The target is ribosomal RNA large subunit methyltransferase H, from Myxococcota.

Target sequence: MKISLYVCGRLKERYLQAAEAEYLKRLRPYCKLEVAEFRSDAALLAAVPAQAHVYAFDERGDDLSSVEFSELLAWEEQHGGGAQVIAAIGGADGHSDALRARARKLLCFGRMTIAHRLVRILVLEQIYRGHRILRGEPYHRD

Our starting minibinder: MNFEEMLKEATKELPLGQKLAVMLLASQFANGYPHESIIMLARIFARENRKEGKTDMTEDEAESVVRRLYKLANQ

Folding the sequences together gives this model.
Amino acid sequence: MKISLYVCGRLKERYLQAAEAEYLKRLRPYCKLEVAEFRSDAALLAAVPAQAHVYAFDERGDDLSSVEFSELLAWEEQHGGGAQVIAAIGGADGHSDALRARARKLLCFGRMTIAHRLVRILVLEQIYRGHRILRGEPYHRD
Amino acid sequence: MNFEEMLKEATKELPLGQKLAVMLLASQFANGYPHESIIMLARIFARENRKEGKTDMTEDEAESVVRRLYKLANQ
Repeated sequence: MKISLYVCGRLKERYLQAAEAEYLKRLRPYCKLEVAEFRSDAALLAAVPAQAHVYAFDERGDDLSSVEFSELLAWEEQHGGGAQVIAAIGGADGHSDALRARARKLLCFGRMTIAHRLVRILVLEQIYRGHRILRGEPYHRD
Repeated sequence: MNFEEMLKEATKELPLGQKLAVMLLASQFANGYPHESIIMLARIFARENRKEGKTDMTEDEAESVVRRLYKLANQ
């Protein structure tokens, strides 16, 4: 499965860069994942291929459980037809209406406001956890 | 000491941005995410900030704090 993170903004903090690098390392055996950074939501949207399946992370979106997210990953693997899966992550001002309309689904991490530069780390964790669930790998839950 | 007090003490020496990052991630992960990911992030955060002279906290100290927070949260 090919997954791309399309992100408005860049990571300036070394500890966030290191966290992202560690998740990319851990994800290598599960999927082909890339990160692309854009200056604006409009530039992000313009880069989306016509056939890509876009999931936009937005405060208005559905708050999926890790199991529900793993089911979404499984569906794209089995039924997505080889389409590129794009996780779209907005900047400080969120996503445009045009990008929301292009998205297959809007997702969120609860109702709390999260600084945009942290969302990409949470998205990477959800992708990692989702793949671990799909493979039946050990999961450190209570 | 309760969970919030422990979190404040563990992050008091961190730059504001990193403090917010740790607090937000811990809040999200405490709701059923595996603690190994939070421990990994805490160790990475401590390591990188030590390299930059922004904290004296070691990776082992950061991990210990996170493990205590999880123990409190599950009581």

Every structure and binding effect here is a computed estimate that awaits experimental confirmation.

## Step 1: Position 48

We begin by swapping E to F at binder position 48, where the glutamate in helix 3 rests against the target's Y15 and A18. With this installed, we predict a far inferior binder. No reliable placement emerges, perhaps because a rigid ring fits poorly where a flexible chain lay.

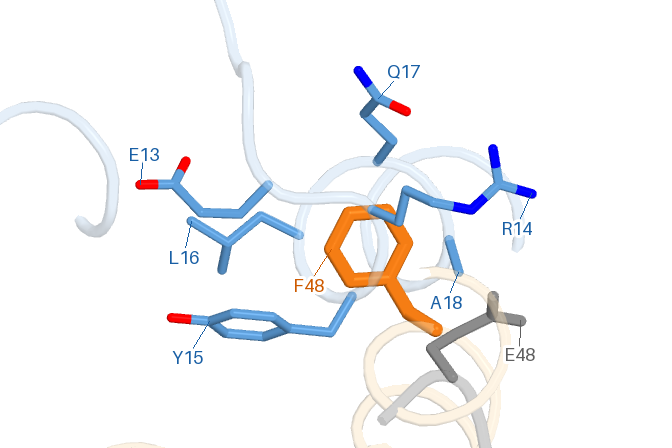
E (gray) to F (orange) at position 48, overlaid on the earlier pose, with target residues including Y15 and A18 in blue. In every panel, a dashed line is a polar contact in that particular model; the description keeps to bonds found in a majority of the models.

## Step 2: Positions 17 and 25

Next come G to D at position 17, which grazes target Y15, and L to F at position 25, which touches target L122. We flag this pair as probably looser than the running best. The model cannot settle on a complex, and we cannot separate the swaps.

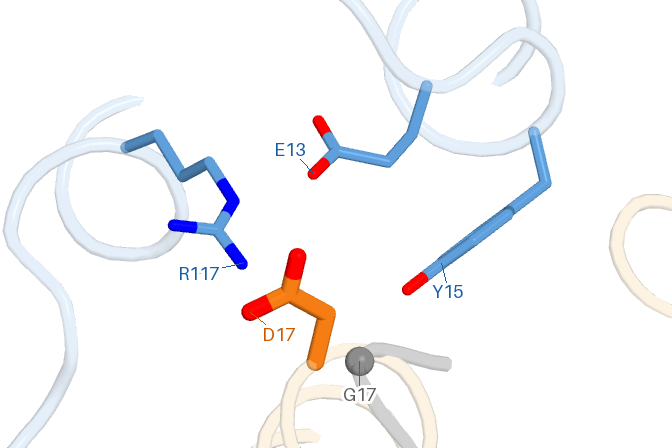
G to D at position 17, near target E13, Y15 and R117.

## Step 3: Position 35

Now take H to A at position 35, where histidine skims target H140. Afterward, the binder is expected to hold about as tightly as the running best. Alanine only brushes target H140 and D142, suggesting a peripheral position. We leave this swap behind.

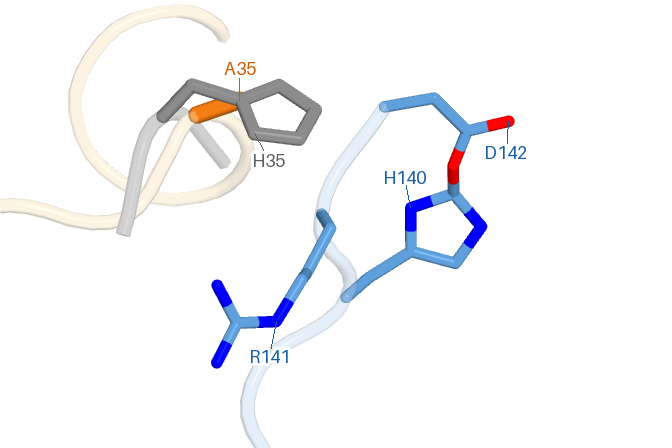
H to A at position 35, beside target H140, R141 and D142.

## Step 4: Positions 28 and 34

We swap Q to L at position 28, against target L122, and P to Y at position 34, against target R129 and Y139. The prediction is an equivalent binder, so neither stays. Leucine adds target E125 and tyrosine lies along Y139 through D142, while binder L41 loses target I121. Gains and losses may cancel.

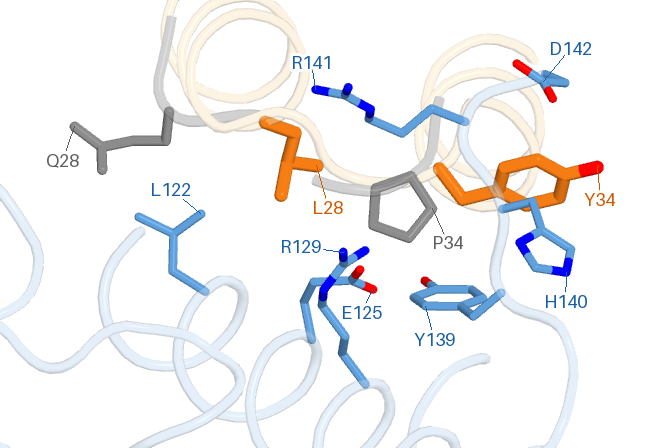
Q to L at position 28 and P to Y at position 34, with target L122, E125 and Y139.

## Step 5: Positions 20 and 52

Consider L to R at position 20, which grazes target L118, with E to I at position 52, which forms a salt bridge to target R14. We flag these as probably looser, with no dependable pose. Removing the bridge could hurt, as could the new positive charge.

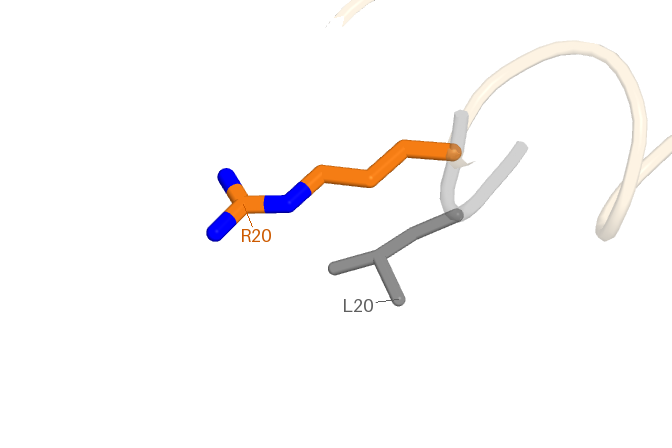
L to R at position 20, overlaid on the earlier pose, with no target residue close enough to draw.

## Step 6: Position 40

Here we swap M to F at position 40, nestled among target E22, Y23 and R26. The computed hold is far looser than the running best's. The placement is uncertain, but methionine may bend into a space that a ring cannot.

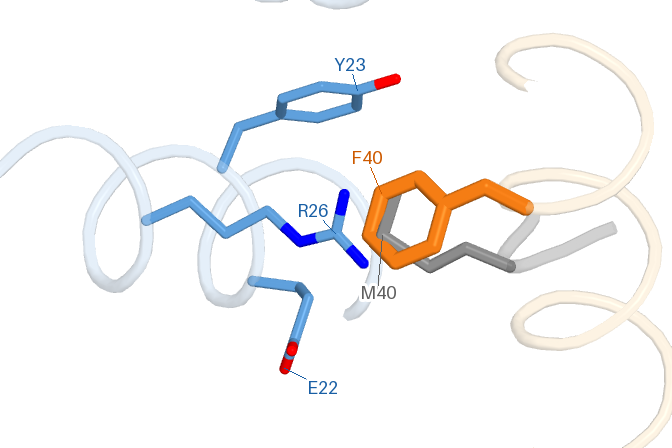
M to F at position 40, among target E22, Y23 and R26.

## Step 7: Positions 27 and 35

We pair S to W at position 27 with H to L at position 35. The old residues just brush target M112 and H140, respectively. With both installed, we predict a superior binder, our new running best.

Tryptophan reaches from helix 2 to target F109, M112, I114 and L122, while leucine finds no steady partner. Elsewhere, binder S37 gains a hydrogen bond to target Y23. Covering that hydrophobic patch plausibly helps, though neither swap is tested alone.

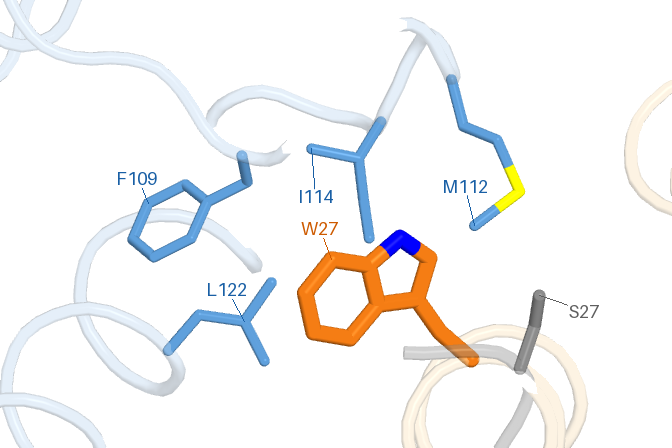
S to W at position 27, with target F109, M112, I114 and L122.

## Step 8: Positions 27 and 44

Now we swap W to Y at position 27, on that patch, and I to M at position 44, against target A18, A19 and E22. We flag this as probably far looser. Without a trustworthy pose, the contacts cannot tell us which swap matters.

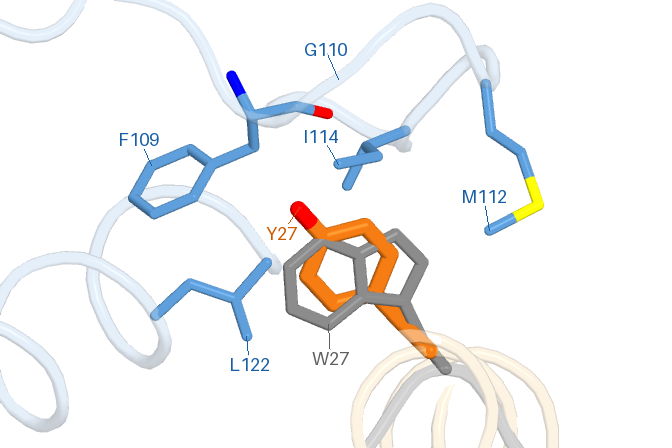
W to Y at position 27, with target F109, M112, I114 and L122.

## Step 9: Positions 39 and 40

Take I to D at position 39, which has no steady target partner, and M to D at position 40, against target E22, Y23 and R26. We expect a much looser hold. No clear complex forms in the model; lost hydrophobic packing, repulsion from target E22 or a weakened helix could contribute.

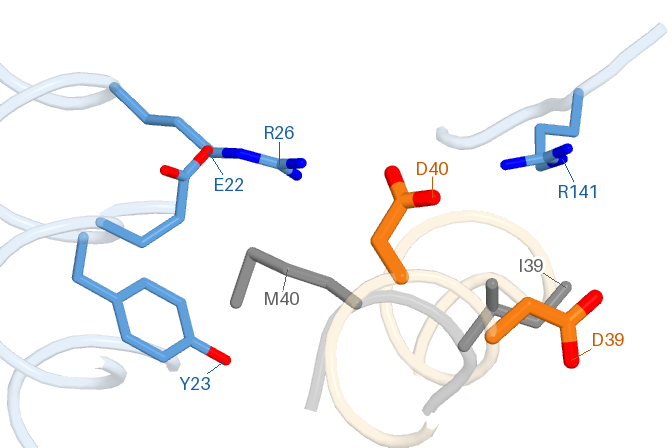
I to D at position 39 and M to D at position 40, overlaid on the earlier pose near target E22, Y23 and R26.

## Step 10: Positions 17 and 44

Next are G to V at position 17, whose backbone now hydrogen-bonds to target Y15, and I to W at position 44, against target A18, A19 and E22. Together they give a predicted binder that is far inferior and cannot be reliably placed. Tryptophan may crowd the target helix, or valine may strain the binder's loop.

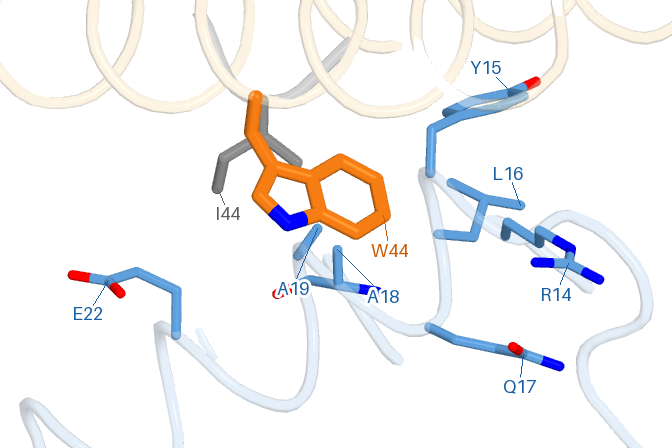
I to W at position 44, overlaid on the earlier pose by target A18, A19 and E22.

## Step 11: Position 48

We swap E to Y at position 48, currently touching target R14, Y15 and A18. We flag it as probably looser. Tyrosine keeps those neighbors, but binder E52 loses its salt bridge to target R14. Both rings tried here fare poorly, suggesting that a flexible acid better suits the arginine's surroundings.

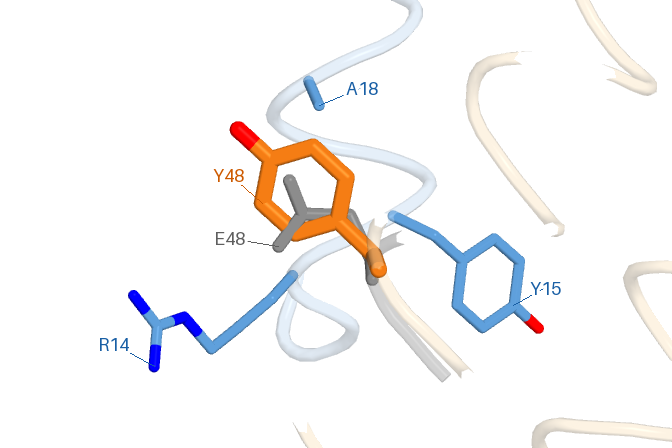
E to Y at position 48, with target R14, Y15 and A18.

## Step 12: Position 20

Now consider L to D at position 20, where leucine in helix 2 leans on target L118. Afterward, the binder is predicted to hold far more tightly, and it becomes the running best.

Aspartate keeps that contact and adds a salt bridge to target R117. Binder Q18 and N49 also settle against target Y15, although G17 loses its hydrogen bond there. This swap comes alone, so it earns the credit, and charge pairing is the likely reason.

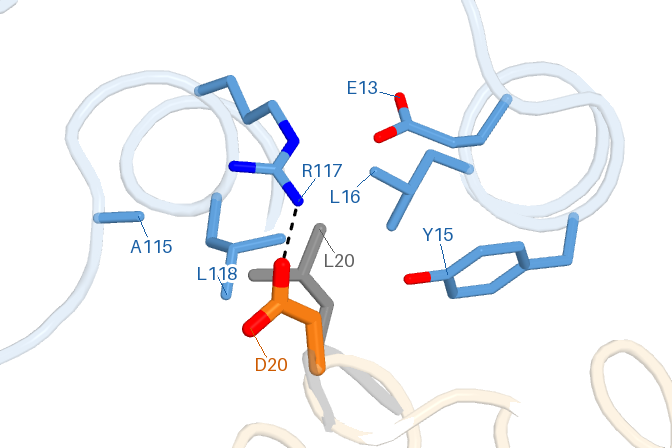
L to D at position 20, with target Y15, R117 and L118.

## Step 13: Position 49

We swap N to V at position 49, against target Y15. With valine installed, we expect an equivalent binder. It touches the same ring, so the amide seems dispensable, but the running best keeps asparagine.

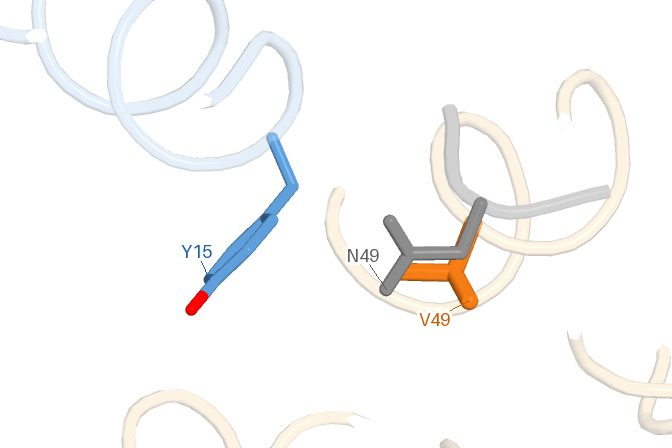
N to V at position 49, beside target Y15.

## Step 14: Positions 20 and 45

Take D to Y at position 20, the partner of target R117, with F to W at position 45, against target Y15. We flag these as probably much looser. Tyrosine touches target E13, A115, R117 and L118, and tryptophan stays on Y15. Broader contact may not repay the lost salt bridge, though the tryptophan could also be costly.

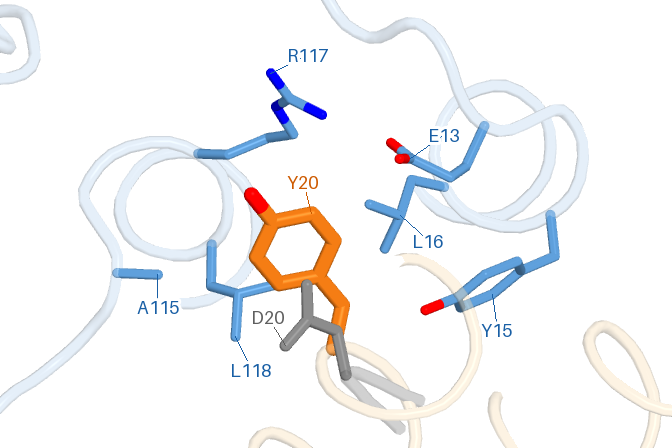
D to Y at position 20, with target E13, A115, R117 and L118.

## Step 15: Positions 41 and 52

Here are L to P at position 41, touching target I121, and E to R at position 52, touching target R14. The modelled hold is far looser, with no settled pose. Proline may disrupt helix 3, and the two arginines may repel.

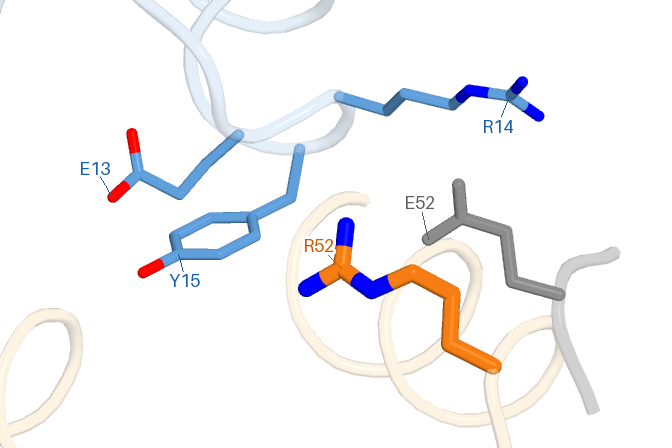
E to R at position 52, near target E13, R14 and Y15.

## Step 16: Position 34

We swap P to D at position 34, in a loop against target R129, Y139 and R141. We predict an equivalent binder, and proline stays. Aspartate makes a salt bridge to target R129 and a hydrogen bond to Y139, but sits near the target's negative E125, which may offset both.

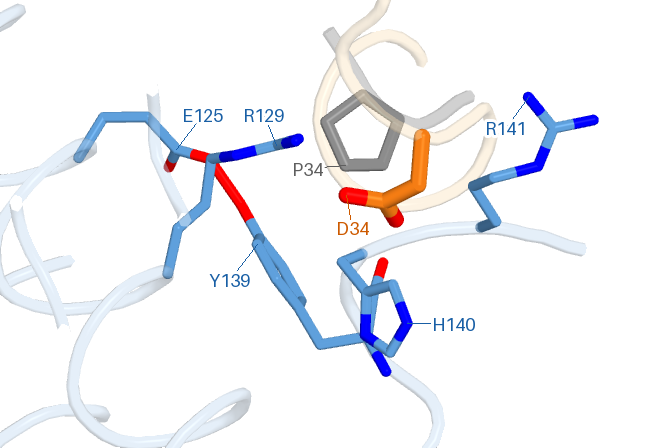
P to D at position 34, with target E125, R129 and Y139.

## Step 17: Positions 32 and 35

Next come G to W at position 32, whose backbone hydrogen-bonds to target R141, and L to Y at position 35, now against target D142. We flag the pair as probably far looser. Both contacts vanish, and tryptophan merely skims target S66 and R129. The loop may need glycine's backbone freedom, though that swap is not isolated.

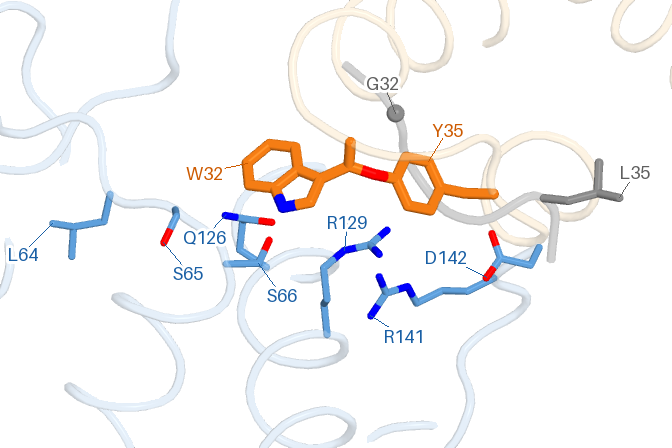
G to W at position 32 and L to Y at position 35, with target S66, R129, R141 and D142.

## Step 18: Positions 23 and 27

We combine M to A at position 23, which grazes target I114, with W to Y at position 27, against target F109, I114 and L122. Afterward, the predicted hold is tighter, and both swaps enter the running best.

Alanine has no steady target contact. Tyrosine covers target M112, I114 and L122 and hydrogen-bonds to the backbone of F109. That bond may help, as may trimming methionine. Recall that tyrosine also appears in step 8: the contrast casts suspicion on the swap at position 44, although the backgrounds differ.

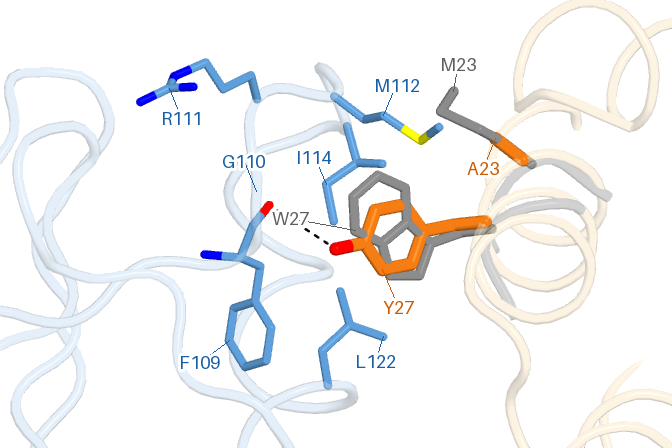
M to A at position 23 and W to Y at position 27, with target F109, M112, I114 and L122.

## Step 19: Positions 37 and 44

We swap S to T at position 37, which hydrogen-bonds to target Y23 and E125, and I to R at position 44, against target A18, A19 and E22. With these installed, we predict a far inferior binder. No convincing pose emerges. Arginine may fit poorly against the alanines, or threonine's methyl may disturb the hydrogen bonds.

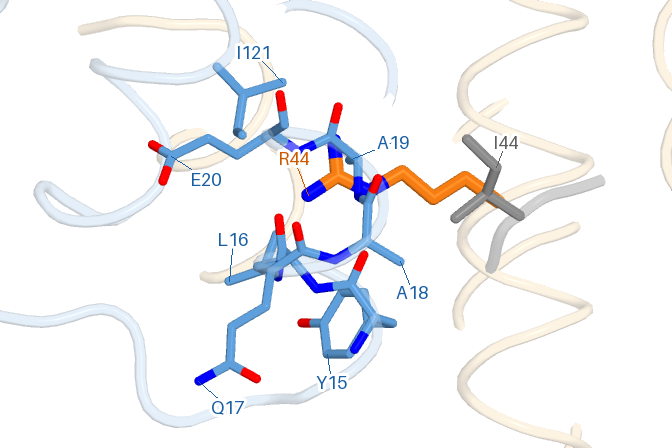
I to R at position 44, overlaid on the earlier pose near target Y15, A18 and A19.

## What this target wants

The overall best is the design from step 18, predicted to bind far better than the start. It carries D20, A23, Y27 and L35.

Its sequence: MNFEEMLKEATKELPLGQKDAVALLAYQFANGYPLESIIMLARIFARENRKEGKTDMTEDEAESVVRRLYKLANQ

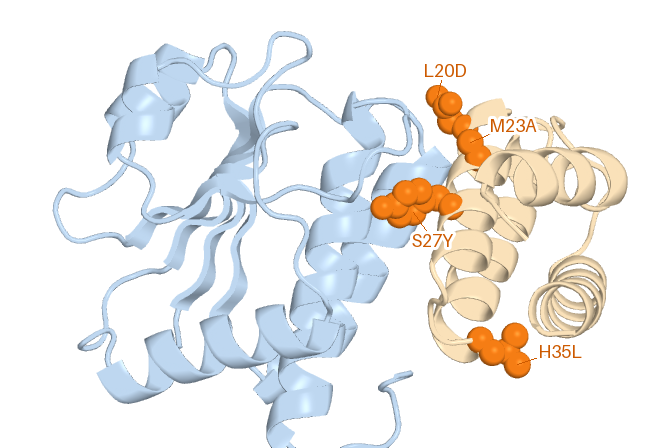
The whole final complex, with the target pale blue, the binder pale orange and side chains that differ from the start as orange spheres.

On binder helix 2, the predictions favor aspartate at position 20, facing target R117, and an aromatic at 27, over target M112, I114 and L122. The best version pairs tyrosine there with alanine at 23. Between positions 20 and 27, binder L24 covers target L118, I121 and L122.

On helix 3, they favor keeping flexible M40 against target E22, Y23 and R26, L41 on target I121, and compact I44 against target A18 and A19. Small, polar S37 bonds to target Y23 and E125. Binder F45 meets target Y15, while glutamates at 48 and 52 suit the region around target R14.

Binder positions 34, 35 and 49 tolerate some change. The predictions argue against rings at 40 and 48 and, less directly because those swaps come in pairs, against replacing G17, G32, I44 or E52, or putting proline inside helix 3. They favor matching charge and shape over simply adding bulk.